The starting design was a 92-residue minibinder modelled against a DUF3168 domain-containing protein from Rhizobiaceae.

Target: MATGTDATILAALIEHLKTLSFSPALQIVMPGVDFPAAGQTKPDNYLAAFFMPNETTNSELGAGQEQRRGMLQVSVFWKKGAGHIKPLEAADKIIAHFAKGTTLNADGLKIIIDRKPYAASPLQETDRVQVPVTVRYHCFA

Starting design: ASARERLRRARRRAYGRGVGLVRALLKKARARGDDDLRFEVRAAYIALKDWDPDDDDDDYDDDDDDDDDDDDDADFIEAALRYLRRLLRRLS

In silico complex, binder last:
Amino acid sequence: MATGTDATILAALIEHLKTLSFSPALQIVMPGVDFPAAGQTKPDNYLAAFFMPNETTNSELGAGQEQRRGMLQVSVFWKKGAGHIKPLEAADKIIAHFAKGTTLNADGLKIIIDRKPYAASPLQETDRVQVPVTVRYHCFA
Amino acid sequence: ASARERLRRARRRAYGRGVGLVRALLKKARARGDDDLRFEVRAAYIALKDWDPDDDDDDYDDDDDDDDDDDDDADFIEAALRYLRRLLRRLS
Repeated sequence: MATGTDATILAALIEHLKTLSFSPALQIVMPGVDFPAAGQTKPDNYLAAFFMPNETTNSELGAGQEQRRGMLQVSVFWKKGAGHIKPLEAADKIIAHFAKGTTLNADGLKIIIDRKPYAASPLQETDRVQVPVTVRYHCFA
Repeated sequence: ASARERLRRARRRAYGRGVGLVRALLKKARARGDDDLRFEVRAAYIALKDWDPDDDDDDYDDDDDDDDDDDDDADFIEAALRYLRRLLRRLS
């Protein structure tokens, strides 16, 4: 008695992320996708999305309703040397865009952001700064 | 011990298992030069750190609304653990 798939949840979350505009635009990268694509160079600034679903089955006996919880982490990657303000501003836009109470409907699934997203402290990598934003969701069918 | 204390101990044990997986996977990623794995493991670790029972005593930060309960914190810890275990299986 499956009520949805993690693919539908991920697609809904990513489509919502895509409605957020950045100037200049930021590419969204998923793990396991060739990045950069063949014949291209890695952009200076981009987003990477990491999907962590919990595929827990229905915990309520007799109800029949299935709940799925999980996280989407969107990391802002910014070229080293430009400081932390710009990546933090991008992270703040993501936090506001996935504000607590945001509701997405996809293929009969109801996906709710049930807590304000959190940004971790900027992480310095070899050639980039990373600001991770964790988006917690609940999905009902 | 109260139910709250038992819950805190269970979260600490789950968090500890997660940290152990992170350390093991980061060591493997370093040995392989696998940047994708390193970032995936770090993503899960950062998510797991939101639930660190010692770093931020926020197990009382739940009084904004009553349907955002801390009983669900275990599901998010488990989400991070499942992700880490999936990454470990990918190395097989």

The binder laid its second and third helices across the target's strands. On helix 2, F39, A43 and A47 covered a hydrophobic patch formed by target F50, F77, M52 and M71, while R38 paired with target E125. Helix 3 set F76 against target R69, G70, M71 and R136, with nearby aspartates forming salt bridges to those arginines. All structures and effects on binding here are computational judgments, drawn from a structure prediction model's assessment of the interface rather than from measurement.

## Variant 1: Y83W

Predicted affinity fell sharply with Y83W. The helix 3 tyrosine had rested on target M52, and with tryptophan the binder could not be placed reliably. The larger ring probably did not fit there.

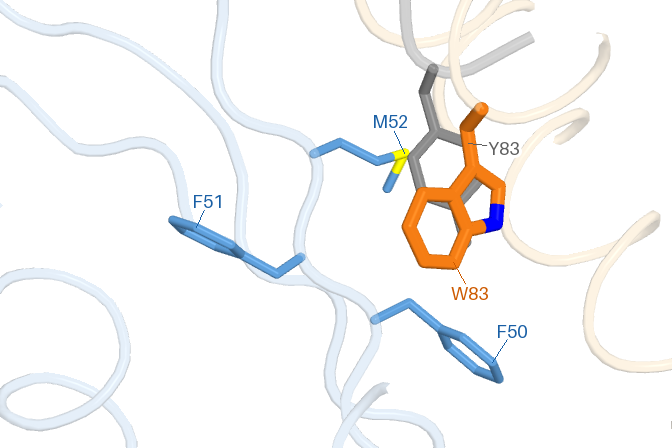
Y83W beside target F50, F51 and M52, with the old side chain gray, the new one orange and target residues blue. In every panel, a dashed line is a polar contact in that particular model; a bond that most other predictions lack is treated as absent in the text.

## Variant 2: D50H

D50H outperformed the start in silico and became the working design. The helix 2 aspartate had only grazed target Y118 and T134, whereas histidine lay against Y118. Better packing on that aromatic ring may have outweighed the loss of binder R82's hydrogen bond to target N54.

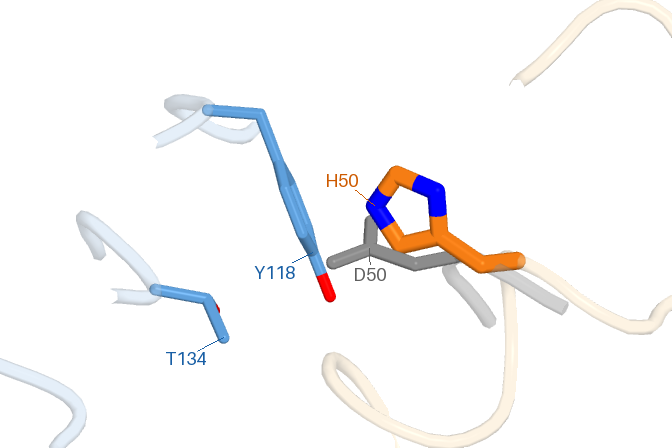
D50H with target Y118 and T134.

## Variant 3: R38K, I46L, A47V, D63E

Together, R38K, I46L, A47V and D63E lowered predicted affinity greatly. K38 lost the salt bridge to target E125, L46 traded target Q73 for A120, and V47 kept target M71 but left M52. Binder position 63 stayed out of contact. Even conservative changes seemed to disturb the seating of helix 2, though none was isolated.

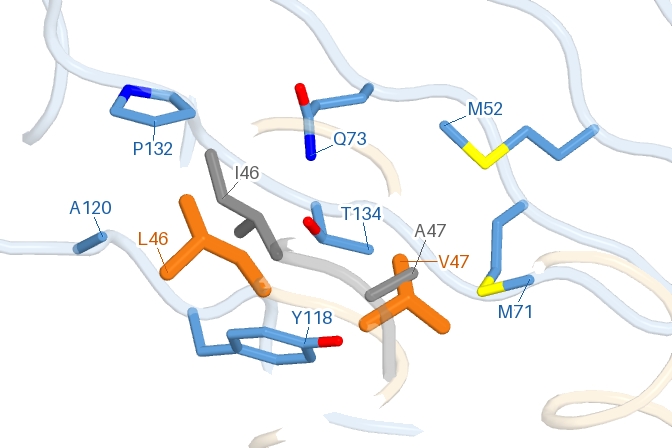
I46L and A47V among target M52, M71, Q73, A120 and P132.

## Variant 4: A43V, A47L, D69A, R82D

The variant carrying A43V, A47L, D69A and R82D badly underperformed in silico, yielding no dependable complex. The alanines had sat against target F50, M52 and M71, where larger side chains may not fit. Removing the binder's salt-bridge partners for target R115 and E55 could also have contributed.

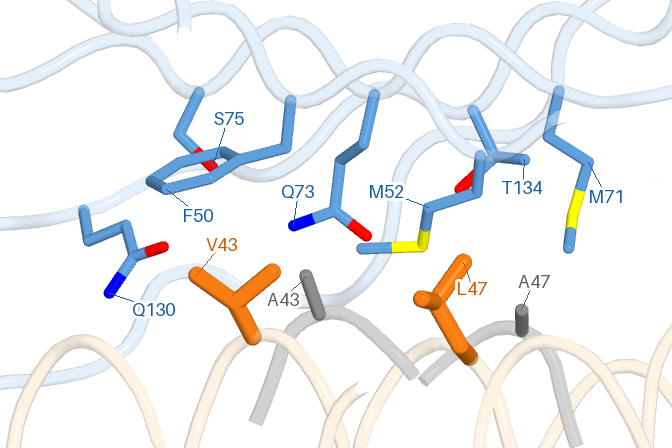
A47L and A43V near target F50, M52, M71 and Q73.

## Variant 5: R90K

R90K brought a large fall in predicted affinity. Neither side chain touched the target consistently. Binder I46 lost its packing against target Q73, but the contacts did not explain so large an effect.

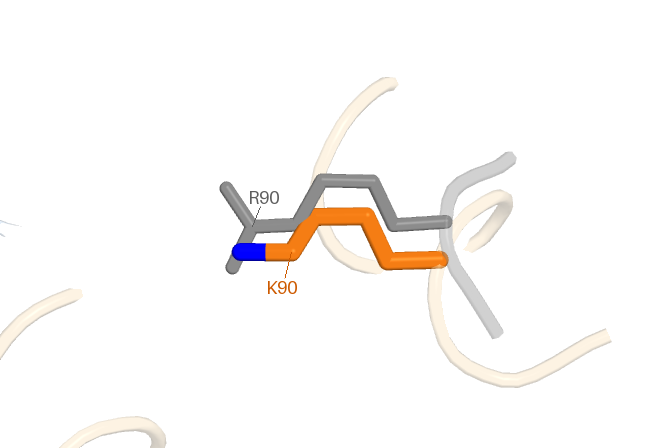
R90K, with no target residue near enough to draw.

## Variant 6: F39L, H50N, D66Y, D75N

Predicted affinity rose with F39L, H50N, D66Y and D75N, and all four entered the working design. L39 retained target F50 and F77 but no longer reached E125, N50 stayed on target Y118, and loop position 66 remained unengaged. N75 exchanged a salt bridge with target R69 for further hydrogen bonding to target N54, a natural partner for an amide. The gain could not be assigned to any one change.

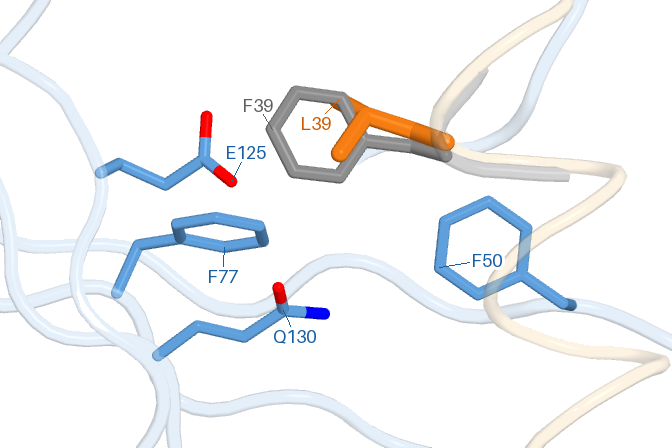
F39L beside target F50, F77 and E125.

## Variant 7: L39F, D73S, F76D, E78P

Combining L39F, D73S, F76D and E78P sent predicted affinity far down, and no trustworthy pose emerged. Binder D73 had paired with target R115 and R136, F76 had covered the surface around target M71, and E78 had touched target N54. Lost charge, lost aromatic packing and a proline within helix 3 were all plausible causes, whereas F39 had been tolerated earlier.

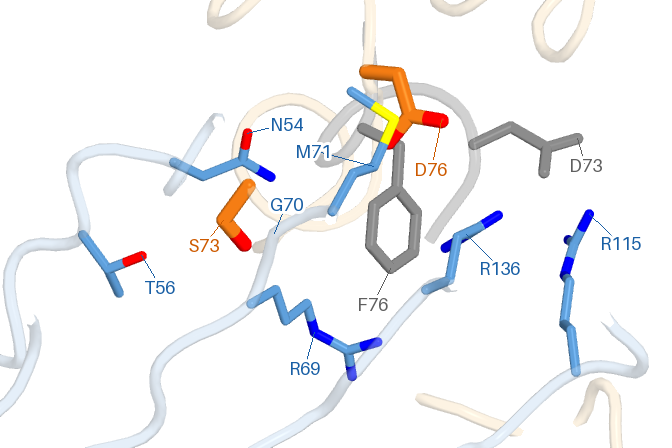
F76D and D73S facing target R69, M71, R115 and R136.

## Variant 8: R42A, F76Q, A79I, Y83F

With R42A, F76Q, A79I and Y83F, the binder underperformed by a wide margin in silico, and its pose shifted. A42 gave up the arginine's contacts with target L123, E125 and Q130. Q76 hydrogen-bonded to target R136 but left R69 and G70, I79 moved from target N54 to M52, G70 and M71, and F83 lost target F51. The new contacts apparently could not offset the losses, which included binder D73's salt bridge to target R136.

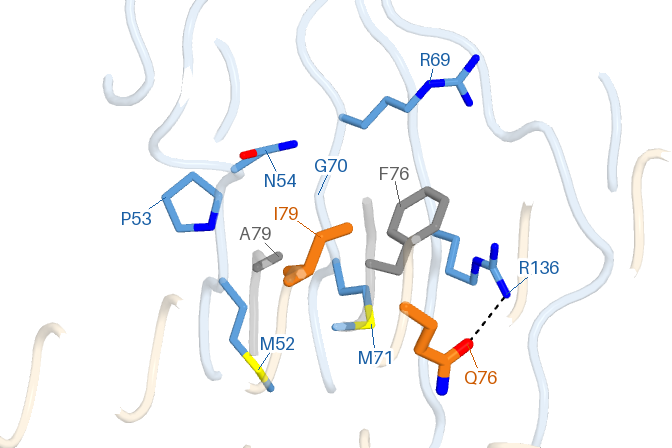
F76Q and A79I with target M52, N54, R69, G70, M71 and R136.

## Variant 9: A44V

A44V cut predicted affinity steeply. Valine pressed on target M52, which alanine had only brushed, but binder L39 lost target F50, E40 lost target P31, and R42 lost its hydrogen bond to target Q130. Although other contacts formed, the added bulk probably nudged helix 2 out of position.

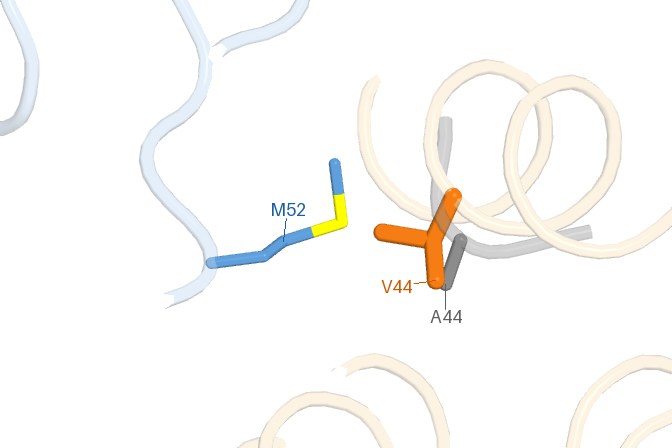
A44V next to target M52.

## Variant 10: E40W, R42V, D73E, N75Q

A large drop in predicted affinity followed E40W, R42V, D73E and N75Q, leaving the binding mode unresolved. On helix 2, E40 had lain against target P31 and F50, and valine could not reproduce R42's polar bonds. The helix 3 changes lengthened side chains already engaged with target R136 and N54. Any of these might have been responsible.

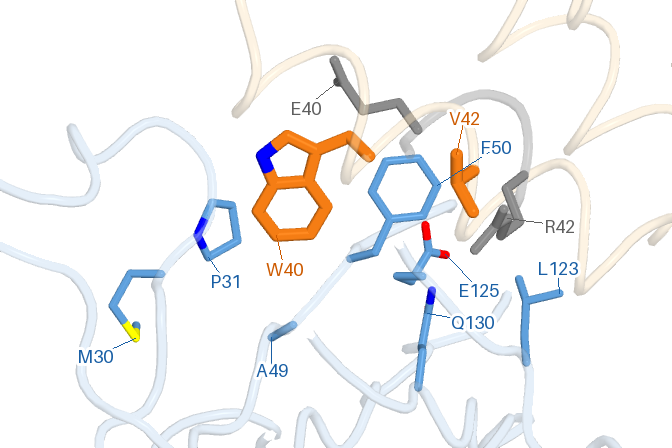
E40W and R42V near target P31, F50, L123, E125 and Q130.

## Variant 11: A43Y

A43Y underperformed severely in silico, with no credible placement on the target. Alanine had tucked against target F50, with a backbone hydrogen bond to target Q73. So close an approach likely left no room for a tyrosine ring.

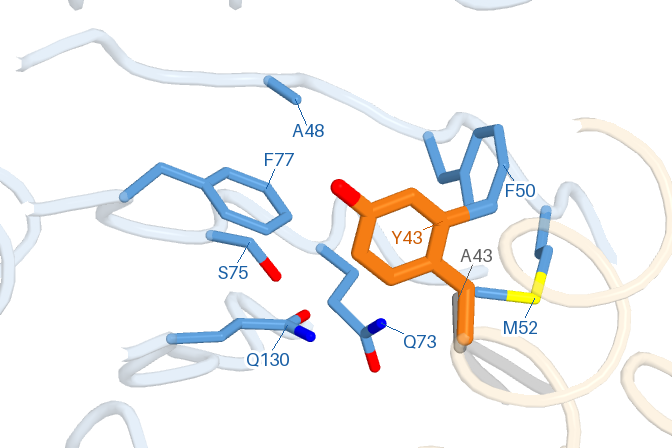
A43Y among target F50, M52, Q73 and F77.

## Variant 12: R38N

Predicted affinity fell with R38N. The short, neutral asparagine lost the salt bridge to target E125, and binder R42 also slipped from target L123 and Q130. Arginine's reach and charge appeared to help secure this end of helix 2.

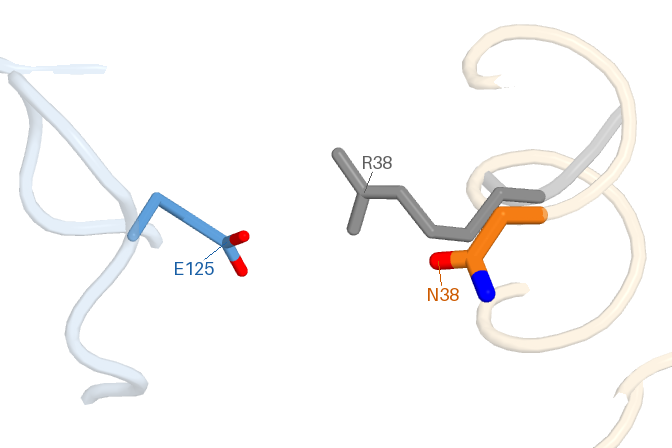
R38N opposite target E125.

## Variant 13: N50H

N50H left predicted affinity about level, so the working design kept asparagine. Both residues packed against target Y118, and their similar performance suggested that the gain in variant 6 came from its other changes.

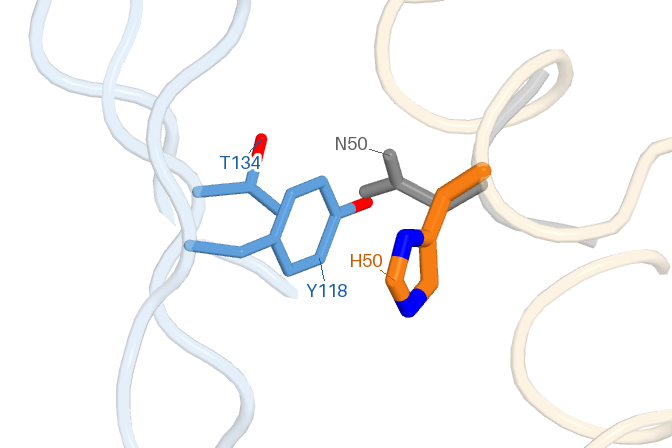
N50H with target Y118 and T134.

## Variant 14: R42M, A47G, E78D, Y83E

The set R42M, A47G, E78D and Y83E heavily underperformed in silico and gave no reliable pose. It removed R42's charge beside target E125, A47's methyl against target M52 and M71, and Y83's ring on target F51 and M52, while shortening E78 near target N54. Glycine may also have loosened helix 2, but the effects were inseparable.

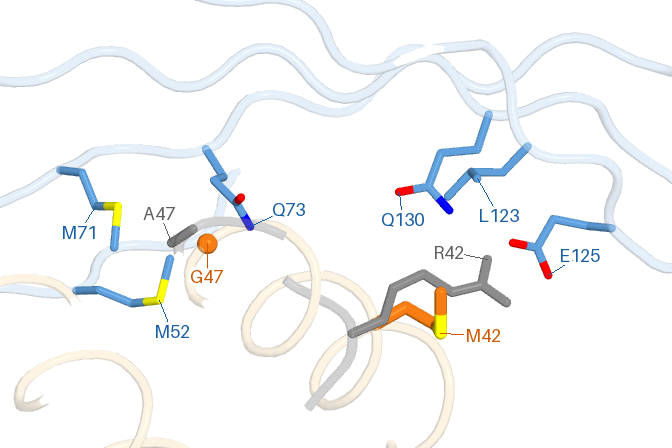
A47G and R42M near target M52, M71, L123, E125 and Q130.

## Variant 15: W51L

W51L raised predicted affinity and was carried into the working design. Tryptophan had leaned on target R115 and R136, whereas leucine kept R136 and reached M71. Binder F76 also gained target D114. The smaller aliphatic side chain may have fitted more comfortably beside the methionine, since tryptophan had touched it too in variants 9 and 12 without a net benefit.

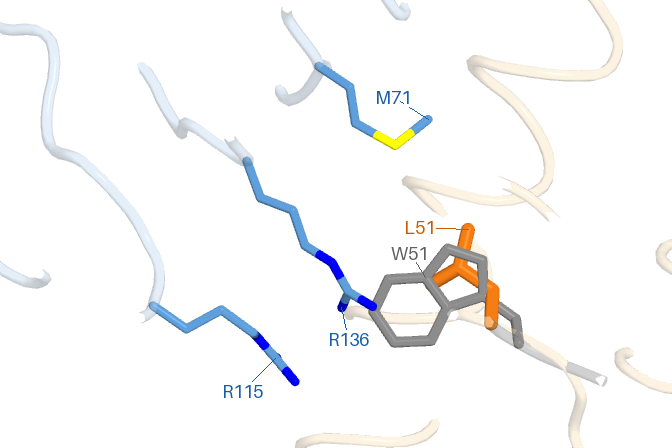
W51L beside target M71, R115 and R136.

## Variant 16: D54E

Predicted affinity was essentially unchanged by D54E, which was not kept. Neither acidic side chain at this loop position made lasting contact with the target.

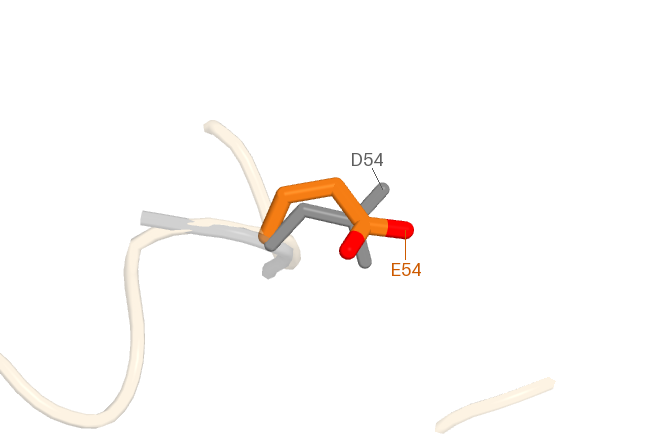
D54E, with no target residue close enough to show.

## Variant 17: R38Q, A43F, A47H, N50W

R38Q, A43F, A47H and N50W together caused a steep fall in predicted affinity, and no convincing complex formed. Glutamine removed a charge facing target E125, and tryptophan replaced an asparagine hydrogen-bonded to target R136. Rings at both closely packed alanines probably caused crowding, consistent with A43Y.

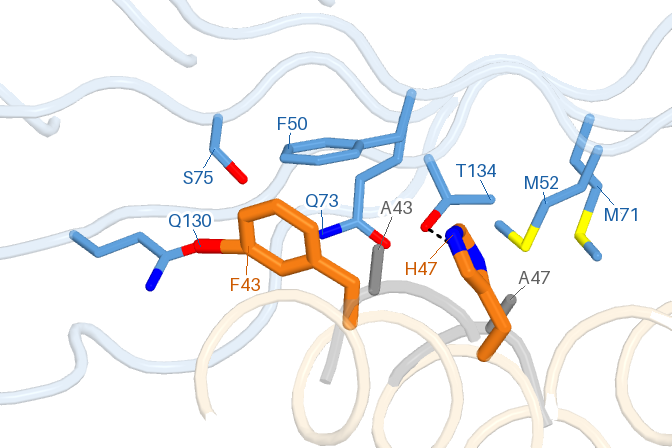
A47H and A43F among target F50, M52, M71 and Q73.

## Variant 18: L39H, N50D, F76W, R82K

The combination of L39H, N50D, F76W and R82K underperformed in silico. H39 added target F50 and a hydrogen bond to E125, while D50 and K82 formed salt bridges with target R136 and E55, respectively. W76 reached target R115 and hydrogen-bonded to the G70 backbone. Binder A79 lost target N54, but the contacts offered no clear explanation for the decline.

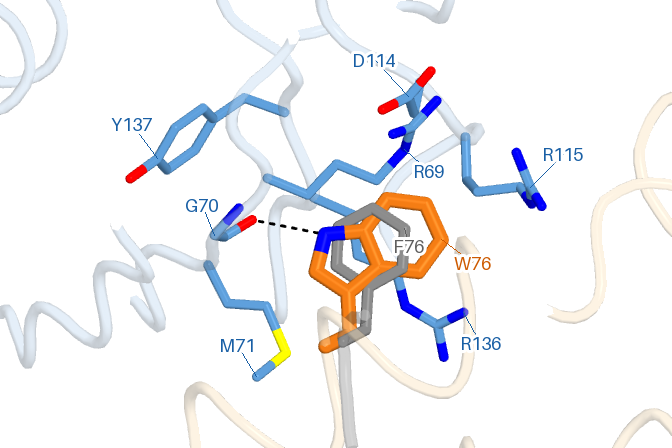
F76W against target R69, G70, M71, R115 and R136.

## Variant 19: E40V

With E40V, predicted affinity plunged and the binder's position became uncertain. Glutamate had packed on target P31 and F50 without a salt bridge, so valine's shorter, branched shape or weaker helix preference may have mattered more than the lost charge.

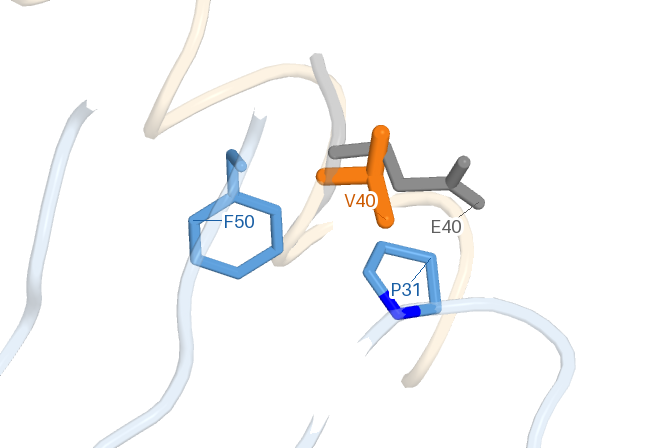
E40V laid onto the earlier design's pose, beside target P31 and F50.

## The final design and what the target wants

The best design was variant 15, which far outperformed the start in silico and differed from it by F39L, D50N, W51L, D66Y and D75N.

Final design: ASARERLRRARRRAYGRGVGLVRALLKKARARGDDDLRLEVRAAYIALKNLDPDDDDDDYDDDDDYDDDDDDDANFIEAALRYLRRLLRRLS

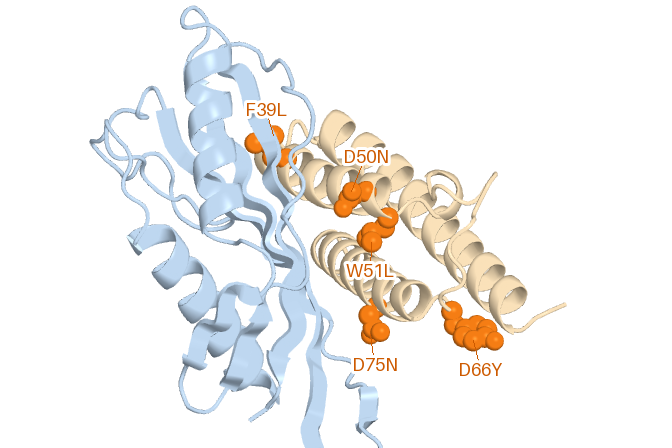
The final complex, with the target pale blue, the binder pale orange and side chains that differ from the start as orange spheres.

Its interface was confidently modelled. On helix 2, the predictions favored alanine at 43 and 44, close to target F50 and M52, and probably at 47, which changed only in combinations. They also favored glutamate at 40 against target P31 and F50, and arginines at 38 and 42 facing target E125, though only R38 was tested alone. Position 50 suited neutral asparagine or histidine against target Y118, and position 51 suited leucine beside target M71. Leucine or phenylalanine at 39 covered target F77.

On helix 3, the favored arrangement had aspartates at 72 and 73 for target R69 and R136, asparagine at 75 for target N54, and phenylalanine at 76 over target M71, although that evidence came from contacts and grouped changes. Tyrosine at 83, against target F51 and M52, was much preferred to tryptophan.

The predictions argued against adding bulk to the alanine face of helix 2, shortening its interface arginines, placing valine at 40, or swapping F76 and Y83 for smaller polar residues. Extra modelled contacts did not guarantee higher predicted affinity, and R90K showed that even a mild change outside the interface could lower it.